# Designing a minibinder against UPF0225 protein E5K04_06865

The target is UPF0225 protein E5K04_06865 from Pseudomonadota.

Target sequence: MKKREKSAACPCGSGLLLSVCCAPRLAGERAAETAEALMRSRYTAYAIGDEAYLLASWHPSTRPDSLDLAADPVKWVGLSIESCTDGQAADSTGRVRFVARYKAGGRAGRLAEDSSFVREDGRWYYVDGEVA

Starting binder sequence: NRAREEVERLGFAFKLLPEGMTAFYAARRARKRAKPGEQPDTYVFLDRSTGKFFVAFKSGVAMAFDTLDDLIEFLRDLAEFRRRRQ

The two are predicted to dock like this:
């Protein structure tokens, strides 16, 4: 169906090809099994501009009305997962600490966040983040 | 003040960063309090404790700027970028 763009490395930095890492989750073919997997898939969604996935994976209590990623001059250039607390398949809550690197308007920057996640009805959701 | 005037003249919302709060969290809280459909895309914050400015996007990115001049240069570029996208 789609061109084989997915021969490229996954933007999330897992070391896997996109086609076997985040793409199945973005396509709705597989749910993220852990908070970390959701974090990686959401990072990839930001990197490729998949707003529908971002909104769908956002917990309703914190979900914005809409996104407009095209209005942001942000290019994501790297993700490092620094630690995970809980967030495994058997857990109902989890936290992921990460650093995401970007360029915006020719300026390099980094977002360091300690993100919280909850699992409801068998699905992981992003709730909120604190600067790490 | 002058920073607020310049930021608002460029069309961006300007707020003081609440004590102990990051720009990311402050922007999310402000959007949560706004009526649906009336949420600003971008907030500019001043952290008086450090003198730093922050530009916070809906995406969760918050960029830090040490000086007003750097902030204004970026905001002009952002405004131009957005005009081209509309």
């Amino acid at each position: 169906m789609k061109k084989r763009e997915k021969s490229a490395a996954c933007p999330c930095g897992s070391g896997l090809l996109l086609s076997v890492c985040c793409a199945p989750r973005l396509a709705g073919e597989r749910a993220a099994e852990t908070a970390e997997a959701l974090m990686r898939s959401r990072y990839t969604a930001y990197a490729i501009g998949d707003e529908a996935y971002l909104l769908a994976s956002w917990h309703p209590s914190t979900r914005p009305d809409s996104l407009d990623l095209a209005a942001d001059p942000v290019k994501w250039v790297g993700l490092s997962i620094e630690s995970c607390t809980d967030g495994q398949a058997a857990d109902s809550t989890g936290r992921v600490r990460f650093v995401a690197r970007y360029k915006a308007g020719g300026r390099a920057g980094r977002l360091a966040e300690d993100s919280s996640f909850v699992r409801e009805d068998g699905r992981w959701y992003y709730v909120d983040g604190e600067v790490a | 003040n002058r920073a607020r005037e310049e930021v608002e003249r460029l069309g961006f919302a300007f707020k003081l960063l609440p004590e102990g709060m990051t720009a990311f969290y402050a922007a999310r809280r402000a959007r949560k309090r706004a009526k649906p459909g009336e949420q600003p895309d971008t907030y500019v914050f001043l952290d008086r404790s450090t003198g730093k400015f922050f530009v916070a996007f809906k995406s969760g990115v918050a960029m830090a700027f040490d000086t007003l001049d750097d902030l204004i240069e970026f905001l002009r570029d952002l405004a131009e970028f957005r005009r081209r996208r509309q």

All structures and binding outcomes here are computed predictions, not measurements.

## 1. Arg28Lys + Glu73Asp

Under Arg28Lys + Glu73Asp, predicted binding to the target is essentially unaffected. Both changes keep the charge and shorten the side chain, in the binder's second and third helices respectively. Neither the starting design nor this variant docks reliably, so contacts can't explain the result. The starting design remains the current lead.

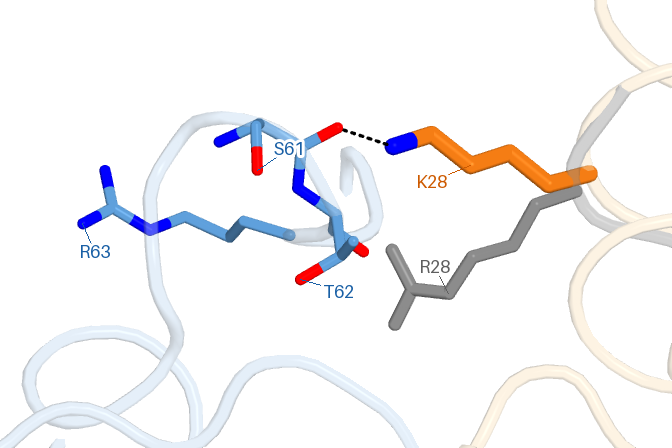
Arg28Lys near target Ser61, Thr62 and Arg63, with the old binder overlaid on the new pose, the old side chain gray, the new one orange and target residues blue. Dashes in these pictures mark polar contacts in a single prediction; a bond that most other predictions lack is treated as absent in the text.

## 2. Pro36Lys + Phe74Glu

If Pro36Lys + Phe74Glu is introduced, the predicted verdict is weaker binding. The binder loses a rigid loop proline, and an aromatic ring in its third helix becomes an acid. Either could be costly, but the binding mode is too uncertain to say which. Neither change is kept.

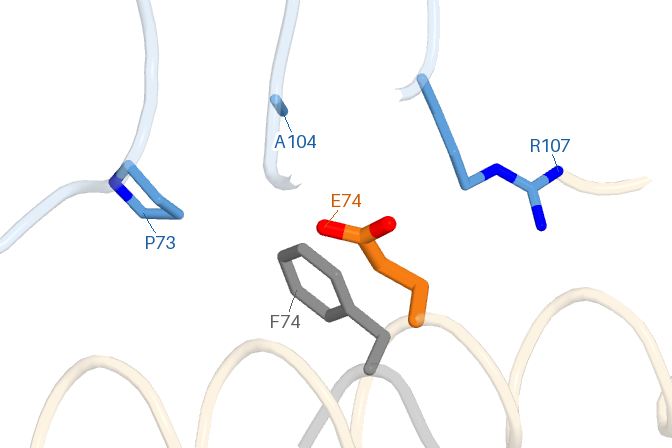
Phe74Glu with target Pro73, Ala104 and Arg107.

## 3. Pro36Arg

For Pro36Arg, the computed call on binding is neutral. There is still no dependable placement to read contacts from. Since this binder loop tolerates a positive residue, Phe74Glu looks the likelier culprit in variant 2, though arginine is not an exact stand-in for lysine. The current lead stands.

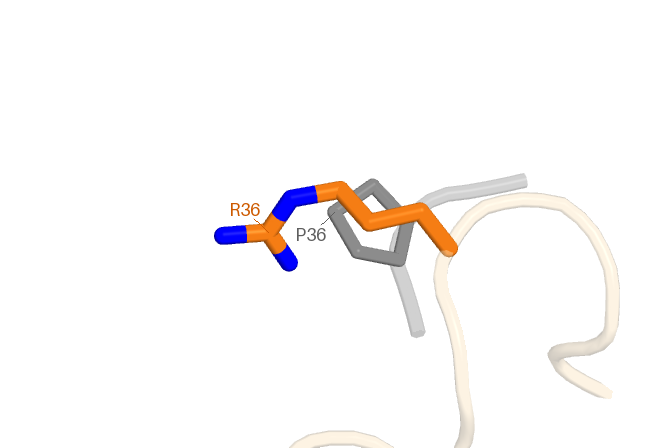
Pro36Arg with the old binder overlaid on the new pose and no target residue near enough to draw.

## 4. Gln39His + Val61Lys

Predicted binding deteriorates after Gln39His + Val61Lys. The first change sits in a binder loop. The second swaps a compact, strand-friendly hydrophobic residue in the fourth strand for a long, charged one. That could disturb folding or packing, but with two changes and no trustworthy docking, the cause stays open. Both are dropped.

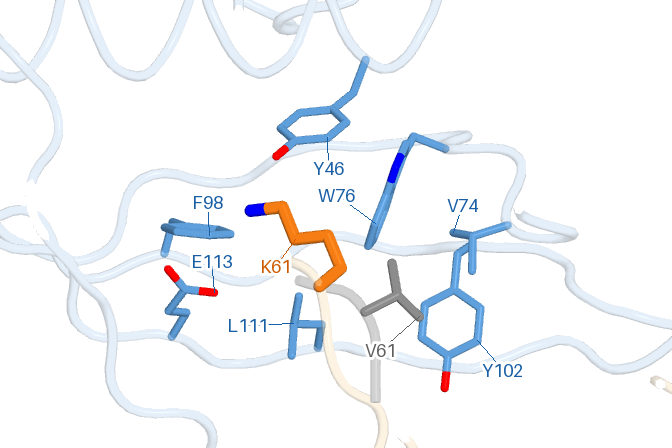
Val61Lys with target residues including Tyr46, Val74, Trp76 and Tyr102.

## 5. Phe57Leu

Introducing Phe57Leu into the binder greatly increases its predicted affinity. With phenylalanine at this third-strand position, the complex has no well-defined arrangement. With leucine it settles into one, and Leu57 rests against target Asp72.

One plausible reading is that the smaller side chain keeps the site hydrophobic while letting the binder seat where a rigid ring would not. The Asp72 contact alone hardly explains so large a gain. This variant becomes the current lead.

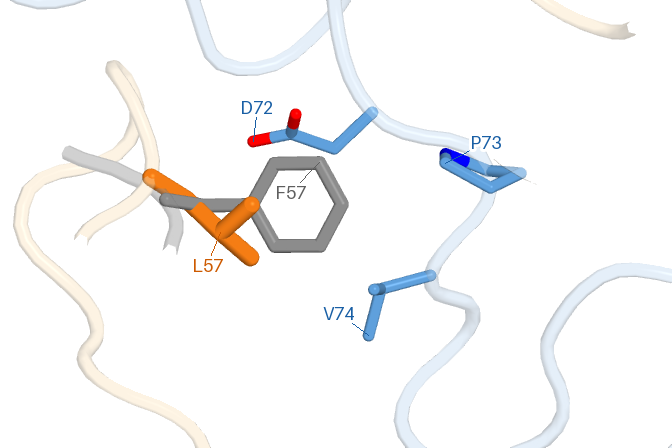
Phe57Leu with target Asp72, Pro73 and Val74.

## 6. Asp47Arg + Met63Leu

Under Asp47Arg + Met63Leu, modelled binding is better. In the binder's second strand, Asp47 has no consistent partner, whereas Arg47 forms a salt bridge with target Glu130. In the fourth strand, Met63 lies against target Val74, Trp76, Tyr102 and Leu111, while the shorter Leu63 keeps only Tyr102.

Reversing a negative charge near an acidic target loop is an attractive explanation, but neither change is tested alone. Both are carried into the current lead.

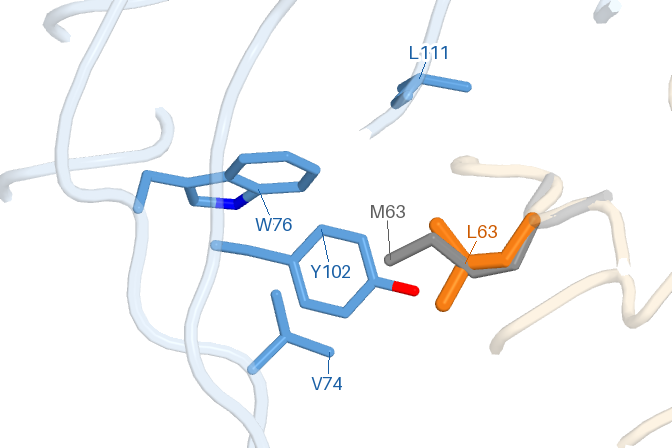
Met63Leu with target Val74, Trp76, Tyr102 and Leu111.

## 7. Phe81Tyr

If Phe81Tyr is introduced, the expected result is no real change in binding. In the binder's third helix, either ring lies along target loop residues Ala71, Asp72 and Pro73. Tyrosine adds a hydrogen bond to the backbone of target Ala70, which may only repay the cost of taking those groups out of water. Phe81 stays.

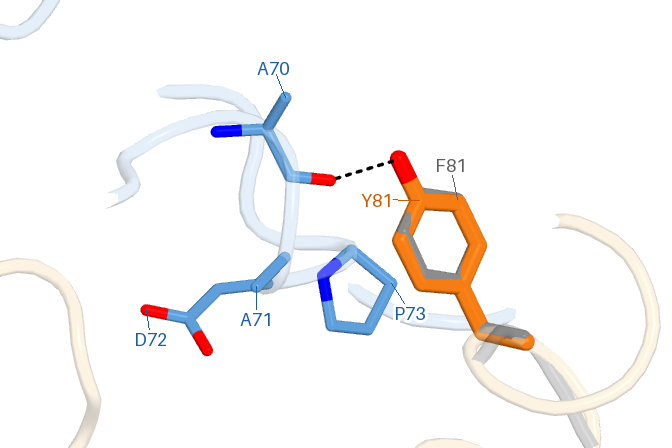
Phe81Tyr with target Ala70, Ala71, Asp72 and Pro73.

## 8. Phe74Arg

For Phe74Arg, the computed call is unfavorable. Binder Phe74, in the third helix, nestles against target Val74 and Ala104. Arginine gives up both and leans on target Tyr102 instead. Elsewhere, binder Phe81 loses contact with target Asp72, while binder Arg28 gains a hydrogen bond to the backbone of target Arg63.

This small nonpolar patch probably suits a ring better than a charge of either sign, which would also fit variant 2. Phe74 stays.

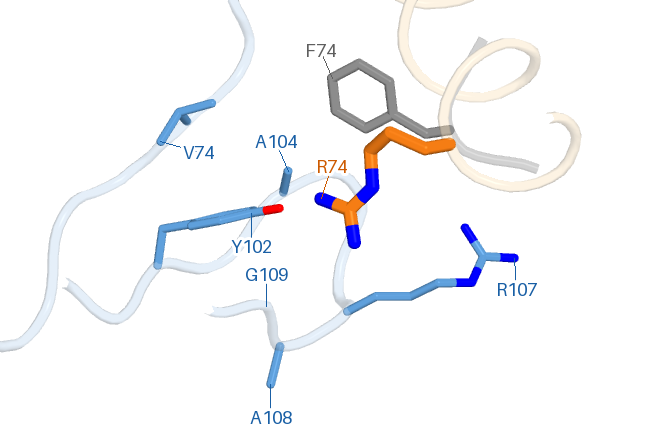
Phe74Arg with target residues including Val74, Tyr102, Ala104 and Arg107.

## 9. Phe24Lys

Predicted binding improves after Phe24Lys. Phenylalanine, in the binder's second helix, only grazes target Asp128. Lysine makes a salt bridge with target Glu113 and a hydrogen bond to target Tyr126, both on strands.

A flexible side chain ending in a positive charge seems to suit this acidic, polar surface, where a ring has little to offer. The gain comes even though binder Lys58 loses its salt bridge with target Asp68 and binder Ser59 its hydrogen bond to target Asp72. Lys24 joins the current lead.

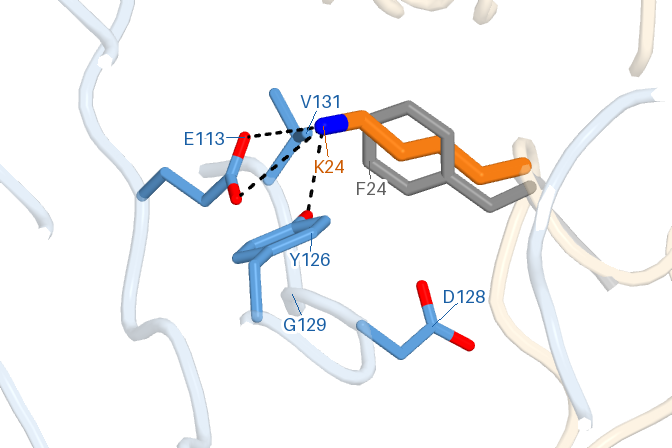
Phe24Lys with target residues including Glu113, Tyr126 and Asp128.

## 10. Lys52Ser + Phe54Gln

Introducing Lys52Ser + Phe54Gln leaves predicted affinity about the same. Both positions are in the binder's third strand. Lys52 only brushes target Ala132, so little is lost when serine finds no lasting partner. Gln54 sits against target Val131 as phenylalanine does, and binder Ala64 now meets that valine too. The contact apparently doesn't require a ring. Neither change is kept.

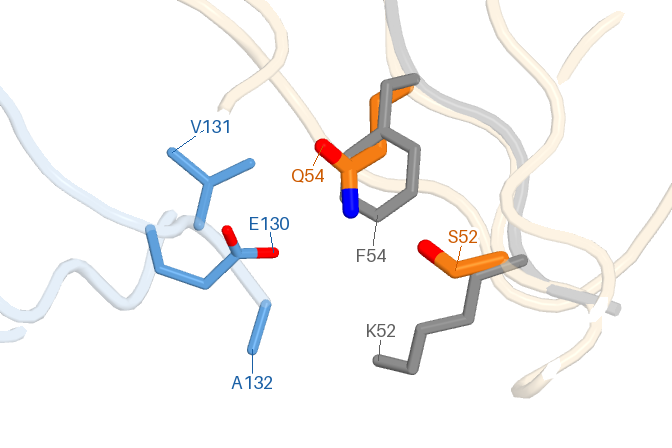
Lys52Ser + Phe54Gln with target Glu130, Val131 and Ala132.

## 11. Ala62Asn + Arg85Ile

If Ala62Asn + Arg85Ile is introduced, the predicted verdict is impairment. Binder position 62, in the fourth strand, skims target Leu111 and Val131 either way. Arg85, near the end of the third helix, forms a salt bridge with target Asp68, lies against target Ala70 and hydrogen-bonds to its backbone. Isoleucine has no polar tip and scarcely reaches target Ala70 and Ala71.

Binder Thr22 also lets go of target Asp128, and binder Leu78 of target Asp72. New polar contacts from binder Arg28, Lys58 and Ser59 don't compensate. Losing Arg85 is a likely cause, but it isn't isolated. Both changes are dropped.

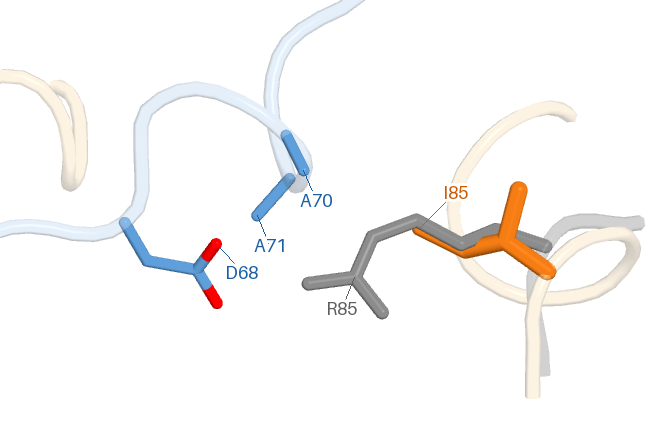
Arg85Ile with target Asp68, Ala70 and Ala71.

## 12. Phe54Tyr

For Phe54Tyr, the computed call is neutral. Either ring on the binder's third strand rests on target Val131, and the hydroxyl finds no new target partner. The salt bridge from binder Arg85 to target Asp68 disappears without an evident penalty. As in variant 10, position 54 looks permissive. The current lead keeps Phe54.

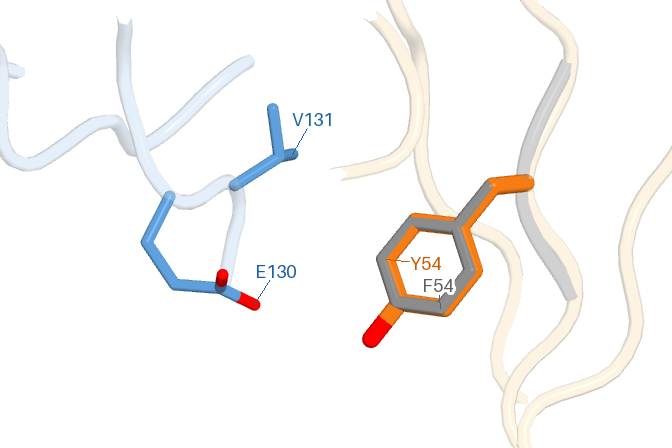
Phe54Tyr with target Glu130 and Val131.

## 13. Leu63Asp + Glu73Trp

Modelled binding deteriorates after Leu63Asp + Glu73Trp. In the binder's fourth strand, Asp63 trades leucine's nonpolar contact with target Tyr102 for a hydrogen bond and also meets target Leu111. In the third helix, Trp73 still lies against target Arg107 but cannot make glutamate's salt bridge. Binder Phe74 comes away from target Val74 and Ala104, although binder Ser59, Ala64 and Leu78 gain contacts.

Putting an acid beside a hydrophobic patch and removing a charge pair could each hurt, and this variant can't separate them. Neither change is kept.

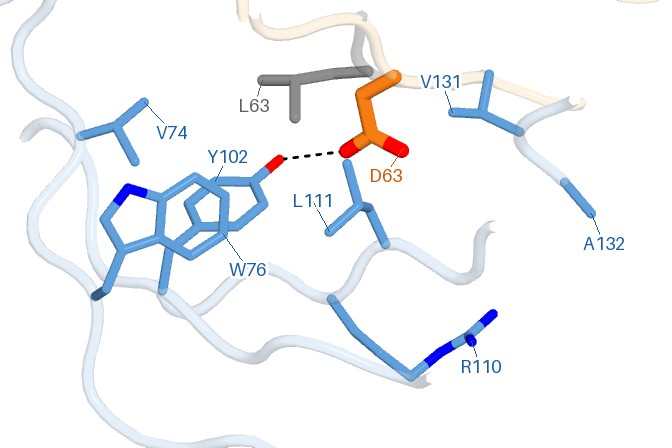
Leu63Asp with target residues including Val74, Trp76, Tyr102 and Leu111.

## 14. Ser59Phe

Introducing Ser59Phe sharply decreases predicted affinity. Ser59, in a binder loop, hydrogen-bonds through its backbone to target Tyr46 and tucks against target Leu69. Phenylalanine keeps both interactions and spreads over target Tyr46, Asp72 and Val74. Binder Leu78 and Arg82 gain contacts too.

However, target Asp68 loses both its backbone-to-backbone hydrogen bond with binder Lys58 and its salt bridge with binder Arg85. Variant 12 tolerates losing that bridge, so the likelier problem is a bulky ring prying the two loops apart. Extra contact need not mean a better fit. Ser59 stays.

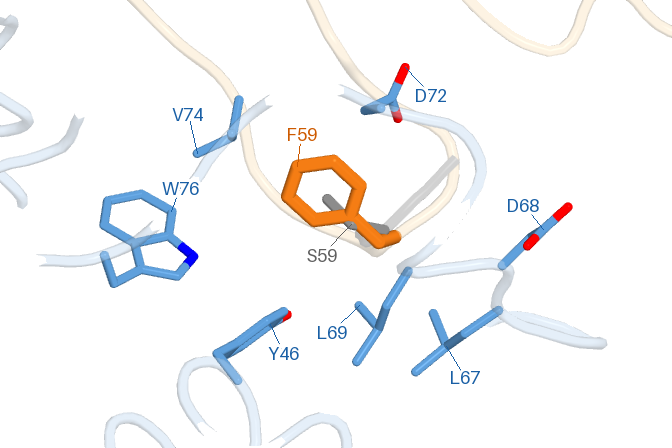
Ser59Phe with target residues including Tyr46, Asp68, Leu69, Asp72 and Val74.

## 15. Thr22Asn

Under Thr22Asn, predicted binding is largely unaffected. Thr22, in a binder loop, hydrogen-bonds to target Asp128 and sits against it and Glu130. Asparagine makes only glancing contact with that stretch. Binder Arg28 picks up a salt bridge with target Asp128, which may offset the loss. The current lead keeps Thr22.

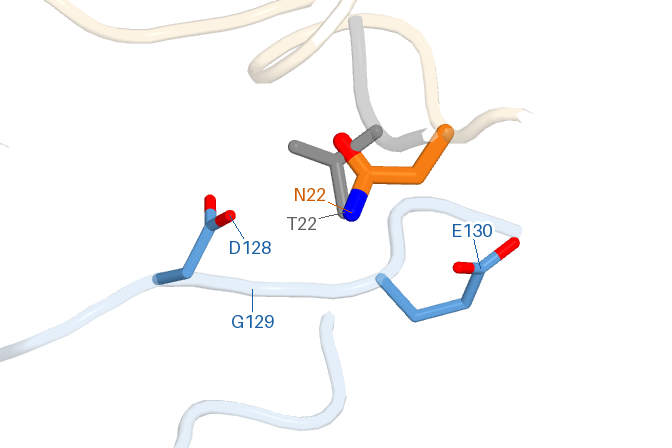
Thr22Asn with target Asp128, Gly129 and Glu130.

## 16. Phe65Tyr

If Phe65Tyr is introduced, no appreciable change in binding is expected. Phe65, in the binder's fourth strand, hardly reaches target Tyr102, while tyrosine hydrogen-bonds to it. Binder Thr22 also gains contact with target Gly129. As in variant 7, the new hydrogen bond may simply replace one with water. The change is not kept.

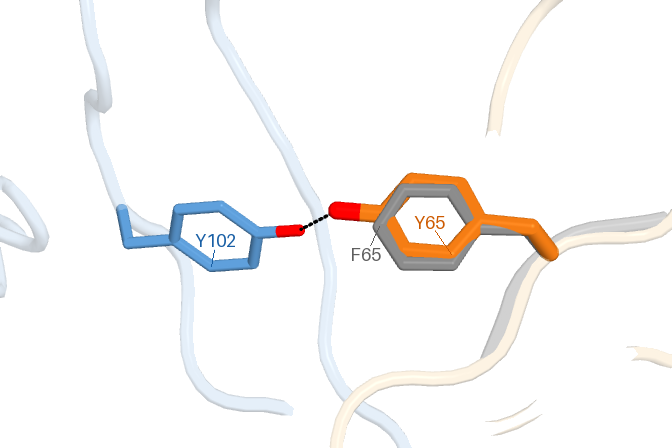
Phe65Tyr with target Tyr102.

## 17. Leu63Phe + Arg82Tyr

Predicted binding remains comparable after Leu63Phe + Arg82Tyr. In the binder's fourth strand, Phe63 extends beyond target Tyr102 to Val74, Trp76 and Leu111, much as methionine does. In the third helix, Tyr82 keeps arginine's hydrogen bond to the backbone of target Ala71 and also lies against that residue.

Binder Tyr25, Arg28 and Ser59 gain contacts, but binder Phe74 leaves target Val74 and Ala104, and binder Leu78 leaves target Asp72. The packing seems to be merely redistributed. The current lead stands.

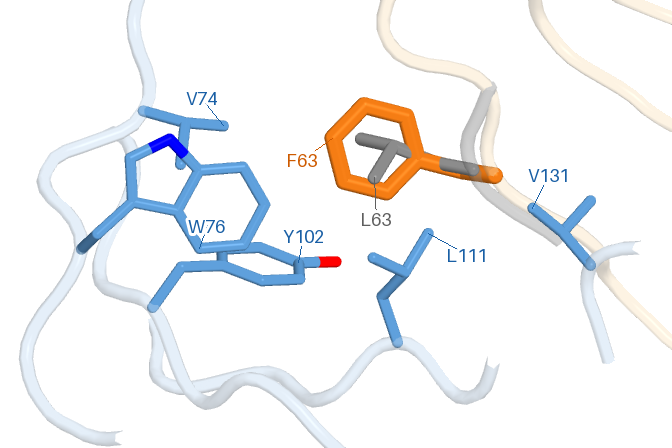
Leu63Phe with target Val74, Trp76, Tyr102, Leu111 and Val131.

## What this target wants from a binder

The best design overall is variant 9, carrying Phe24Lys + Asp47Arg + Phe57Leu + Met63Leu. It is predicted to bind far better than the starting design, with a confidently modelled interface.

Final binder sequence: NRAREEVERLGFAFKLLPEGMTAKYAARRARKRAKPGEQPDTYVFLRRSTGKFFVALKSGVALAFDTLDDLIEFLRDLAEFRRRRQ

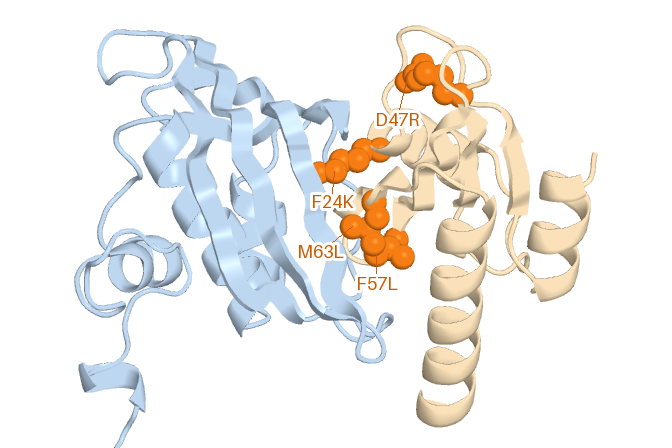
The whole final complex, with the target pale blue, the binder pale orange and the side chains that differ from the start as orange spheres.

Along the target loop from Asp68 to Val74, the predictions favor a close fit. Leucine at binder position 57 gives the largest gain, and a small residue at 59 appears to let binder Lys58 pair with the backbone of target Asp68. Binder Leu78, Phe81, Arg82 and Arg85 hold the same loop through packing and polar contacts.

On the nonpolar patches, the predictions favor hydrophobic side chains. Binder Val61 meets target Tyr46 and Trp76, binder Leu63 meets target Tyr102, and binder Phe74 meets target Val74 and Ala104.

Around these, they favor complementary charges. The clearest case is binder Lys24 with target Glu113. Binder Lys32 and Arg85 pair with target Asp65 and Asp68 respectively, and binder Glu73 and Asp77 with target Arg107. Binder Arg47 is less certain, since it arrives with another change and its salt bridge is not among the final contacts.

The predictions argue against bulky rings at binder positions 57 and 59 and a charge at 74. On the weaker evidence of paired changes, they also disfavor charges at 61 and 63 and the loss of Glu73 or Arg85. Adding a tyrosine hydroxyl at 54, 65 or 81 is tolerated but brings no predicted gain.